Student: The target is a nucleotide kinase from Enterococcus, possibly just one domain of it: MKKLILISGTMGIGKSTITEELSKQTKQSVYLDGDWCWMMNPFIVNEENKDMVINNIHFLLNSFINNSMINVIYFCWVMDEQKIVDRVLNGIALEDIDVQHSSLIASPEKLQKNFEGDITTGKRTLSDLQRSLDRLPKYTELRSRKIDISHYSVAETVSKIRKIILASS

The starting nanobody, numbered sequentially, is: QVQLQESGGGLVQPGGSLRLSCIASGRTFGIDAMGWFRQVPGKERTFVSGINLGSGGAYYVNSVKGRFTISRDRAKNTVYLQMNSLKPEDTAVYYCAASEEGEPFYYWGQGTQVTVSS

The predicted pose of the binder on its target:
């Protein structure tokens, strides 16, 4: 049975790093970051563009589902509200698909530590950190398994998620 | 144009304290964050602490948390860094920095030397 693994989390929590490492350690897998579907210039958030982005995500996920050589699909995105998760799932063929959703959560201190290097290099701003901290509590309201990474490395988090994925087969 | 003027650096023994000040002048109306970076000779400048000027939210790298305190005086367009329990590892040139909303830190002071030695 194919698996669709959703990884949600606030900006800067490490979801892309963790998901990329998961995919490297999972044979016959693919990895999609929802933010890749927003790489446009100028960046404009309106209803037409939101519809396009969702449709492109649906196309890619369905394409992965239809490929006989792909067994595990990782989808990484902020997804801080259940309606966003539901909208992603409502447009893809989930018959005979094991769908799992994990949300990364952490202490504010851990999240701030993750931002330090990016602020130093200018990749992220102090305002980005504030917005990320403000979003962090939203993940407790999702219908997901919560993975608290406050005291875990990337490697430890990856190991924990892999055990969850394997246990459900 | 925004100009940043640091003051308060100097020589201090391990365990000592210093207070850095940074005064912003010029067209400051768009500045929403200020902070401190430091640079050891031969290394890259690194973030130390920052403060959101509106909310007052303060942020610290782990190596200075509990020892350094950033604060603001909005009436004076000034940011302070109180540095307590100083260690030789804190020796660096300290730079004040400022940013407009949504932007990386773009405005920089000239730097003030902090030296911690026995």
């Amino acid at each position: 049975m194919k698996k669709l693994i959703l990884i949600s989390g606030t900006m800067g929590i490490g979801k892309s790093t963790i998901t990329e490492e998961l995919s490297k350690q999972t044979k016959q897998s693919v990895y999609l970051d929802g933010d890749w579907c927003w790489m446009m210039n100028p960046f404009i958030v309106n209803e037409e563009n939101k519809d396009m982005v969702i449709n492109n995500i649906h196309f890619l996920l369905n394409s992965f589902i239809n490929n006989s050589m792909i067994n595990v699909i990782y989808f990484c995105w902020v997804m801080d509200e259940q309606k966003i998760v539901d909208r992603v799932l409502n447009g893809i063929a989930l018959e005979d698909i094991d769908v799992q959703h994990s949300s990364l959560i952490a202490s504010p201190e851990k999240l701030q530590k993750n931002f330090e290097g990016d602020i130093t290099t200018g990749k992220r701003t102090l305002s980005d950190l504030q917005r990320s901290l403000d979003r962090l509590p939203k993940y407790t309201e999702l219908r997901s398994r919560k993975i608290d990474i406050s005291h875990y490395s990337v490697a430890e988090t990856v190991s924990k998620i892999r055990k969850i994925i394997l246990a459900s087969s | 144009q925004v100009q940043l003027q640091e003051s308060g650096g100097g020589l201090v023994q391990p365990g000592g304290s210093l207070r850095l000040s940074c005064i912003a002048s010029g067209r400051t109306f768009g500045i929403d964050a200020m902070g401190w970076f430091r640079q050891v000779p031969g290394k890259e400048r690194t973030f130390v602490s920052g403060i959101n000027l509106g909310s007052g939210g303060a942020y610290y790298v782990n190596s200075v948390k509990g020892r350094f305190t950033i604060s603001r005086d909005r009436a004076k367009n000034t940011v302070y860094l109180q540095m307590n329990s100083l260690k030789p590892e804190d020796t660096a040139v300290y730079y004040c920095a400022a940013s407009e909303e949504g932007e990386p830190f773009y405005y920089w002071g000239q730097g003030t030397q902090v030296t911690v030695s026995s």

Tutor: All structures and binding outcomes here come from computer prediction, not measurement.

Student: With Phe29 to Ser and Glu103 to Arg, how does the binder compare with the start?

Tutor: It is predicted to bind comparably. Phe29 in CDR1 has no steady contact, and Glu103 in CDR3 only grazes target Thr125, so there may be little to lose. The mutant's pose is uncertain, and the start remains the current lead.

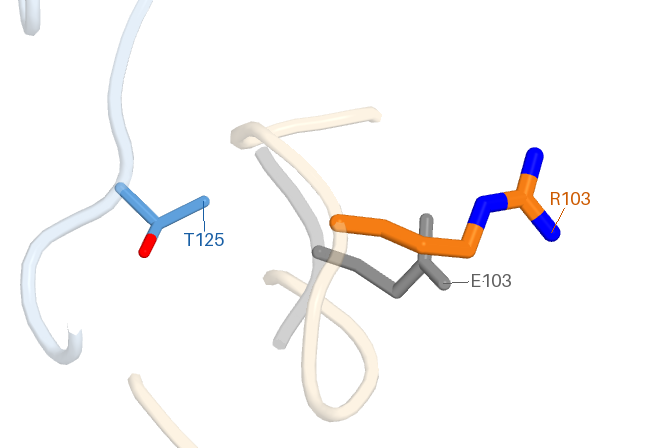
Glu103 to Arg near target Thr125, with the old side chain gray, the new one orange and target residues blue. The close-ups each come from a single predicted structure, whose polar contacts are dashed; the text follows the consensus of the predictions, so the two can differ.

Student: Do Tyr59 to His and Phe105 to Ser help or hurt?

Tutor: They are predicted to hurt. Tyr59 in CDR2 packs against target Gln112, Leu126, Leu129 and Leu133 and hydrogen-bonds to Gln130, while Phe105 in CDR3 rests on target Ile119. Both replacements are smaller and more polar, but without a reliable pose neither can be singled out.

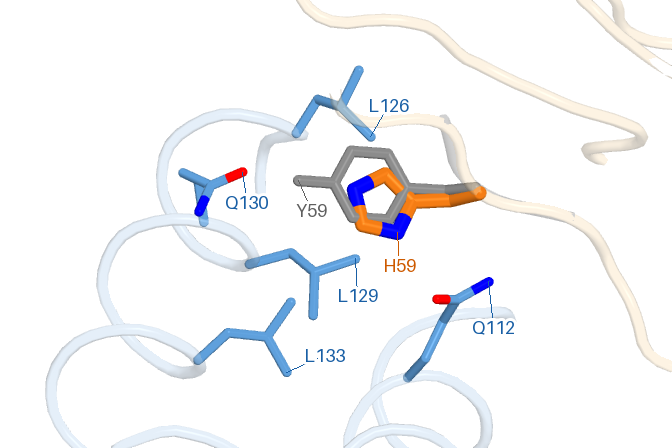
Tyr59 to His, overlaid on the earlier pose, with target Gln112, Leu126, Leu129, Gln130 and Leu133.

Student: Any binding benefit from Asn52 to Met with Tyr59 to Gln?

Tutor: None; the pair is a predicted liability, with no settled pose. Asn52 in CDR2 only brushes target Leu126, so I suspect the loss of the ring at 59.

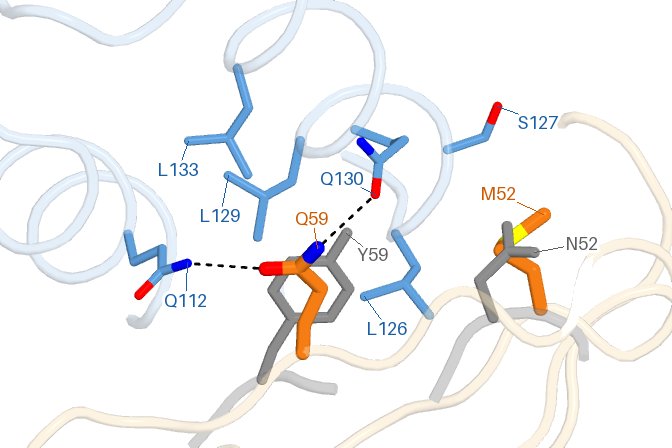
Tyr59 to Gln and Asn52 to Met, with target Leu126, Leu129, Gln130 and Leu133.

Student: How does Tyr59 to Asp alone compare with the current lead?

Tutor: Predicted binding is worse. The pose is unresolved, but a short, charged side chain probably makes a poor cover for the target's leucines.

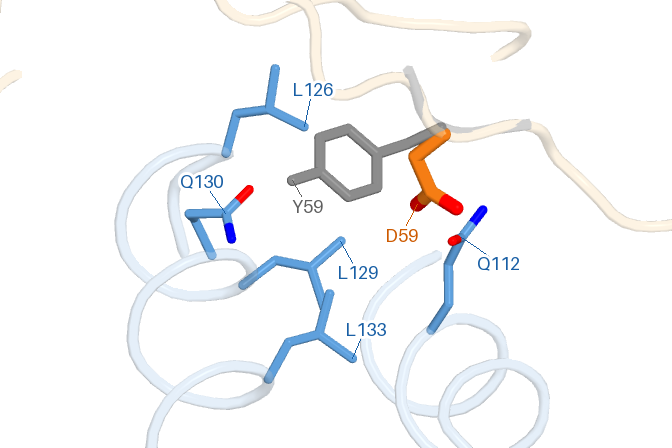
Tyr59 to Asp, overlaid on the earlier pose, with target Leu126, Leu129 and Leu133.

Student: Do Asn52 to Asp and Gly102 to Asp help or hurt?

Tutor: Neither, by prediction, so the lead stays. Asn52 is peripheral, and Gly102 in CDR3 just skims target Thr125 and Ser127. Where the aspartates settle is unclear.

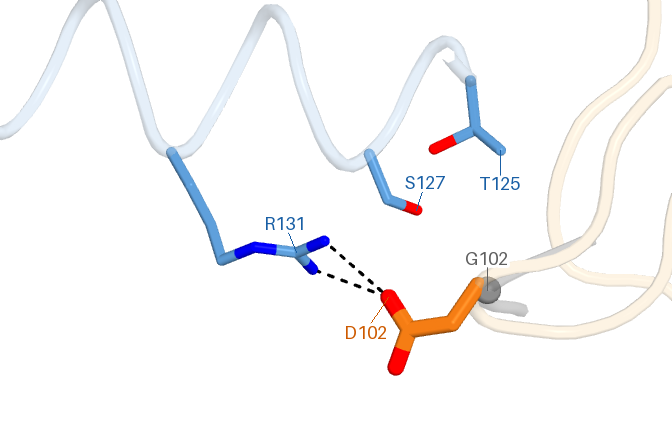
Gly102 to Asp, with target Thr125, Ser127 and Arg131.

Student: Any benefit from Gly50 to Asn?

Tutor: No, it is expected to weaken binding. Gly50 in CDR2 lightly touches target Leu126. A side chain might crowd that leucine, though no dependable pose confirms it.

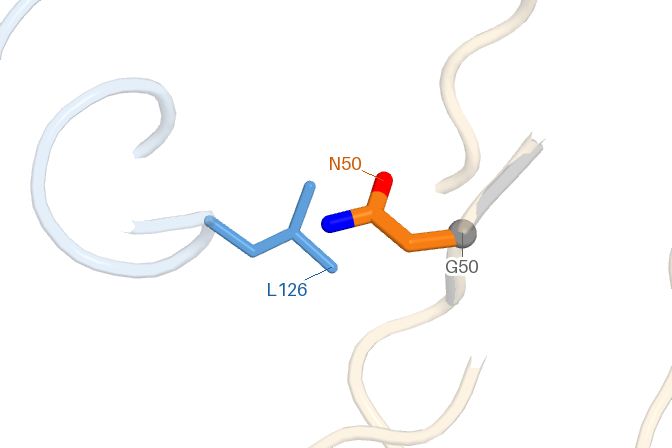
Gly50 to Asn, overlaid on the earlier pose, with target Leu126.

Student: How does the binder fare with Gly50 to Thr, Ser55 to Val and Pro104 to Ser?

Tutor: Worse than the current lead in the prediction, with no clear pose. Ser55 in CDR2 grazes target Gln130, and Pro104 in CDR3 packs against target Gly122. Crowding at 50 or a looser CDR3 could be responsible.

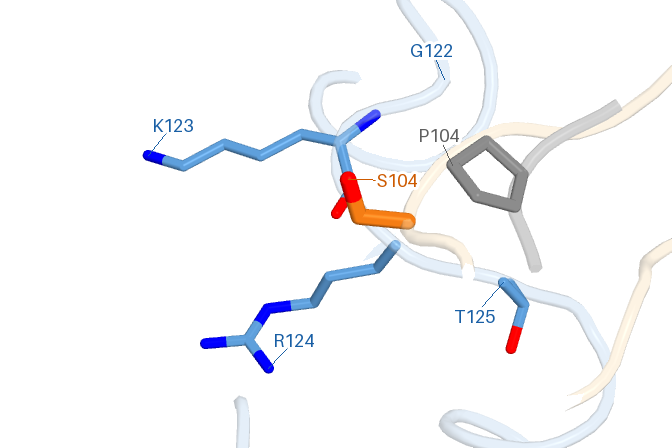
Pro104 to Ser, with target Gly122, Lys123, Arg124 and Thr125.

Student: Does Ser55 to Thr help or hurt?

Tutor: Neither, as modelled, and it isn't kept. Serine's faint touch on target Gln130 gives way to no steady contact, so it probably matters little.

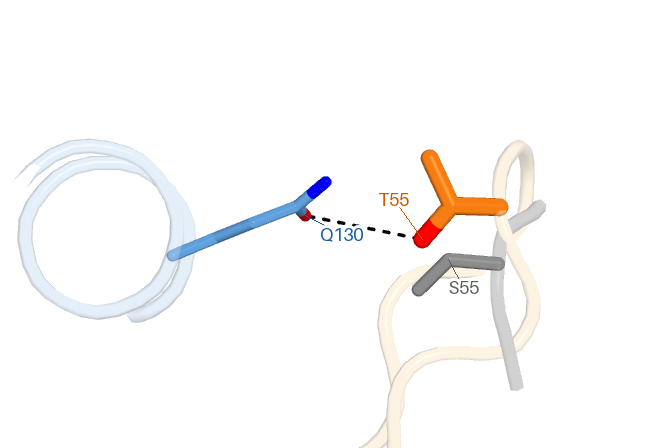
Ser55 to Thr, with target Gln130.

Student: Any benefit from Phe105 to Lys?

Tutor: Yes, a large predicted benefit, and this mutant becomes the current lead. Phenylalanine packs on target Ile119, whereas lysine merely brushes Thr125. Elsewhere, binder Phe47, Asn52 and Ser99 gain packing on target Leu126, Gln130 and Thr125, respectively. Binder Phe37 leaves target Thr120, Phe47 loses its backbone hydrogen bond there, and Tyr59 leaves target Leu126. The gain seems to come from the whole interface reseating.

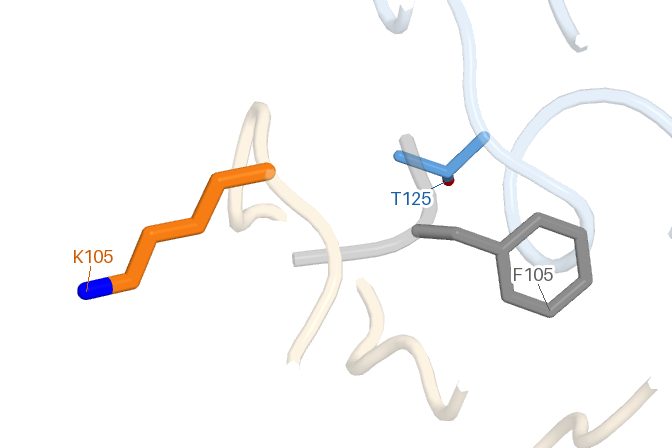
Phe105 to Lys near target Thr125, with the old binder overlaid on the new pose.

Student: What happens to binding with Asp32 to Ser, Gly50 to Pro and Glu100 to Asn?

Tutor: It is predicted to be far worse, with no trustworthy pose. Asp32 in CDR1 and the backbone of Glu100 in CDR3 both hydrogen-bond to target Ser127. Disturbing those bonds could cost, as could a rigid proline beside target Leu126.

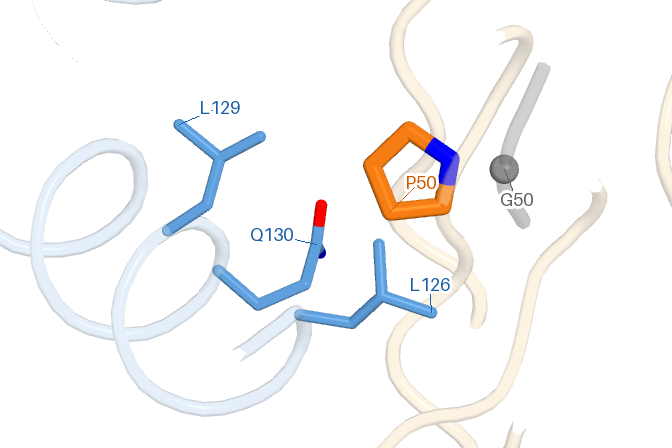
Gly50 to Pro, with target Leu126, Leu129 and Gln130.

Student: Does Met34 to Ile in CDR1 help or hurt?

Tutor: Neither, computationally, so methionine stays. Both residues just graze target Leu126. Binder Phe47 and Tyr106 gain hydrogen bonds to target Thr120 and Ile119, while binder Ser99 loses one to target Ser127.

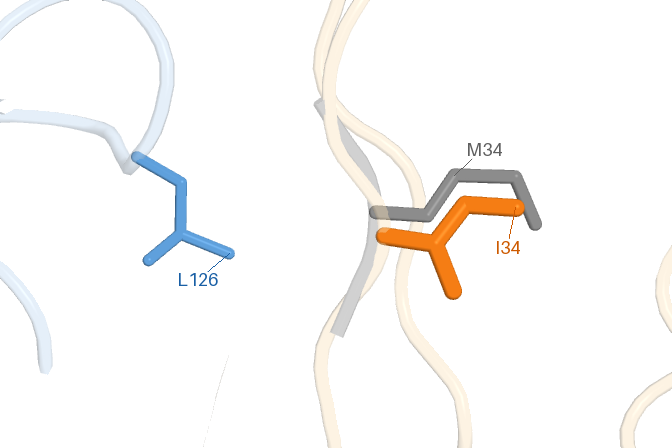
Met34 to Ile, with target Leu126.

Student: Any benefit from Ala33 to Val, Tyr59 to Leu and Pro104 to Gly?

Tutor: None; they are a large predicted liability, and the pose is uncertain. Ala33 in CDR1 packs on target Leu126, and Pro104 now only skims target Gly122 and Thr125. Leucine lacks Tyr59's flat ring and its bond to target Gln130, while glycine may loosen CDR3.

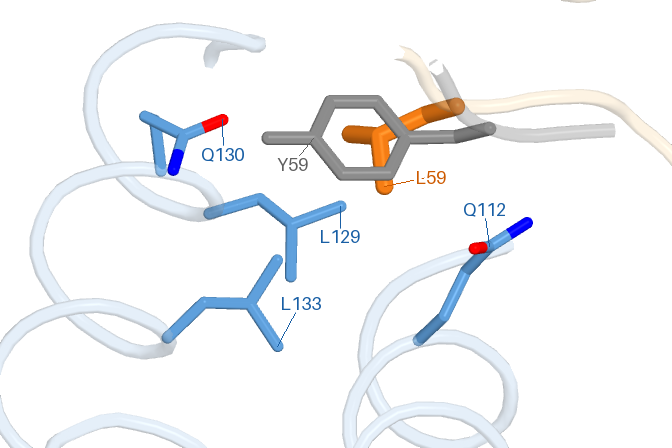
Tyr59 to Leu, with target Gln112, Leu129, Gln130 and Leu133.

Student: How does Ala33 to Val with Tyr106 to Asp compare?

Tutor: It is predicted to bind better and becomes the current lead. Valine keeps target Leu126 and also reaches Ser127 and Gln130. In CDR3, Asp106 gives up tyrosine's packing on target Ile119 and Gly122, but retains Thr125, Leu126 and the hydrogen bond to Leu126's backbone. Framework contacts shift, and Tyr59 loses its bond to target Gln130. Valine may fill space better, but the credit can't be divided.

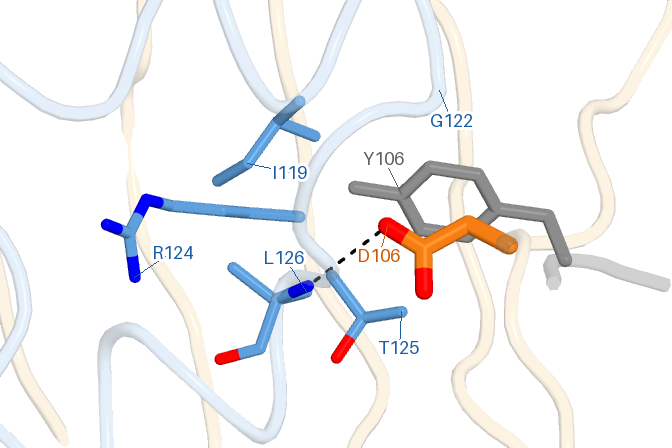
Tyr106 to Asp, with target Ile119, Gly122, Thr125 and Leu126.

Student: Do Gly35 to Asn, Ser99 to Thr and Asp106 to Ala help or hurt?

Tutor: They are predicted to hurt badly, leaving no clear pose. Ser99 in CDR3 hydrogen-bonds to the backbone of target Leu126 and Ser127, and Gly35 in CDR1 grazes that leucine. Added bulk may crowd this spot, and alanine cannot make Asp106's hydrogen bond.

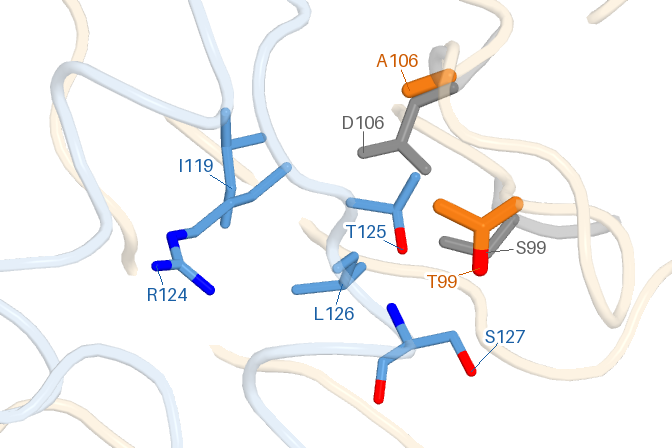
Ser99 to Thr and Asp106 to Ala, overlaid on the earlier pose, with target Thr125, Leu126 and Ser127.

Student: Any benefit from Glu103 to His?

Tutor: No predicted benefit or harm, so it isn't kept. Either residue only brushes target Thr125, suggesting a tolerant edge position.

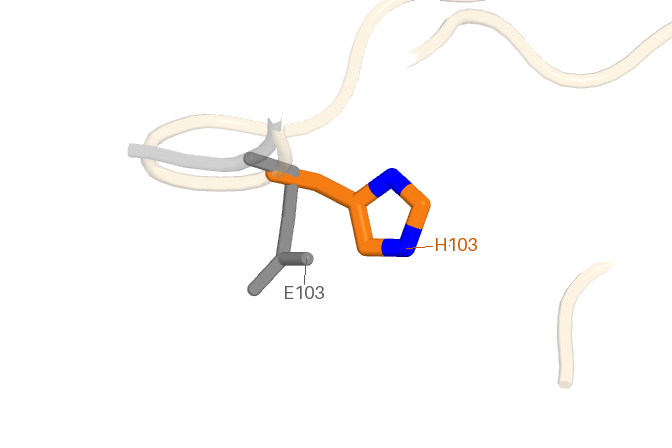
Glu103 to His, with no target residue close enough to be drawn.

Student: How does Ser99 to Ile compare with the current lead?

Tutor: Predicted binding is far worse. The pose is unreliable, but isoleucine probably fails by putting a bulky hydrocarbon where a small hydroxyl bonds to the target's backbone.

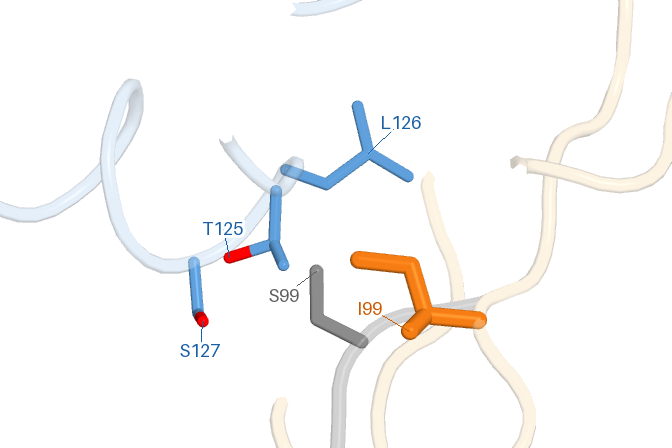
Ser99 to Ile, with target Thr125, Leu126 and Ser127.

Student: Do Met34 to Val, Leu53 to Trp and Tyr59 to Phe help or hurt?

Tutor: They are predicted to help, giving a new current lead. Position 34 still grazes target Leu126, and 53 in CDR2 has no steady contact before or after. Phe59 loses tyrosine's hydrogen bond, by now to target Asp134, but keeps Gln130 and Leu133 and adds Leu129. Binder Asp32 gains a salt bridge to target Arg131, binder Phe37 reaches target Leu126, and binder Arg45 leaves target Thr120. A nonpolar ring plausibly suits the leucines, though no mutation is isolated.

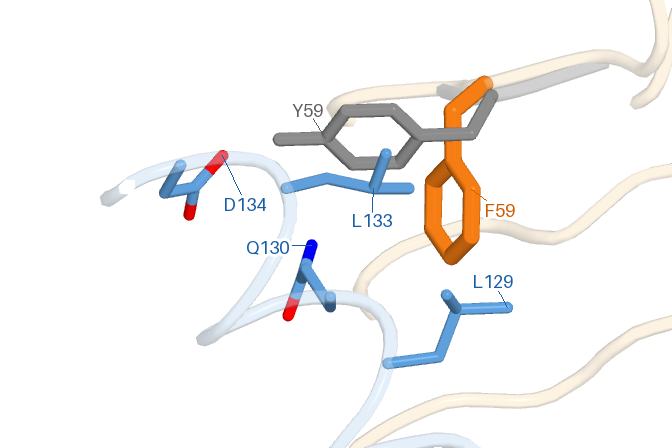
Tyr59 to Phe, with target Leu129, Gln130, Leu133 and Asp134.

Student: Any benefit from Ser99 to Ala with Lys105 to Phe?

Tutor: None; predicted binding is far worse, with no firm pose. Alanine removes the hydroxyl that bonds to target Leu126 and Ser127. Replacing Lys105, which now packs on target Gly122, may also undo the earlier reseating.

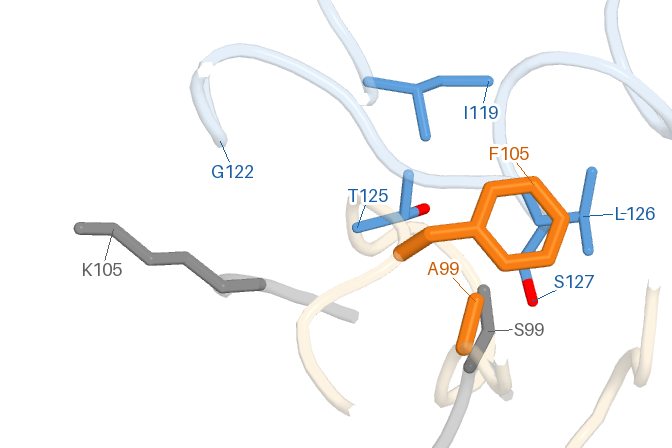
Ser99 to Ala and Lys105 to Phe, overlaid on the earlier pose, with target Gly122, Leu126 and Ser127.

Student: Which design is best overall?

Tutor: The current lead, carrying Val33, Val34, Trp53, Phe59, Lys105 and Asp106. It has a confidently modelled interface and is predicted to bind far better than the start: QVQLQESGGGLVQPGGSLRLSCIASGRTFGIDVVGWFRQVPGKERTFVSGINWGSGGAFYVNSVKGRFTISRDRAKNTVYLQMNSLKPEDTAVYYCAASEEGEPKDYWGQGTQVTVSS

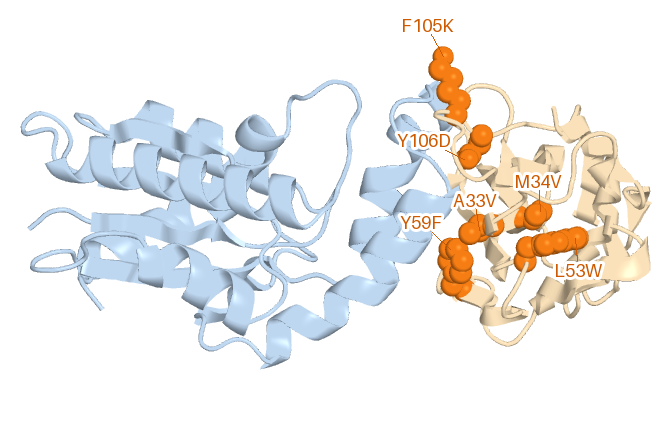
The final complex, target pale blue and binder pale orange, with side chains that differ from the start as orange spheres.

Student: So what does this target want from a binder?

Tutor: The predictions favor nonpolar cover for its helical Leu126, Leu129 and Leu133, supplied by binder Val33, Phe37, Phe47 and an aromatic ring at 59. Binder Phe37 and Trp108 also cover target Ile119.

Around that, they favor compact polar partners: binder Ser99 and Asp106 for the backbone around target Leu126, Asp32 for target Ser127 and Arg131, and Asn52 for target Gln130. Lysine is preferred to phenylalanine at binder position 105, while 55 and 103 seem tolerant.

They argue against replacing Gly50 or Ser99, or putting a small or polar substitute for the ring at 59, though much of that evidence comes from combined mutations with uncertain poses.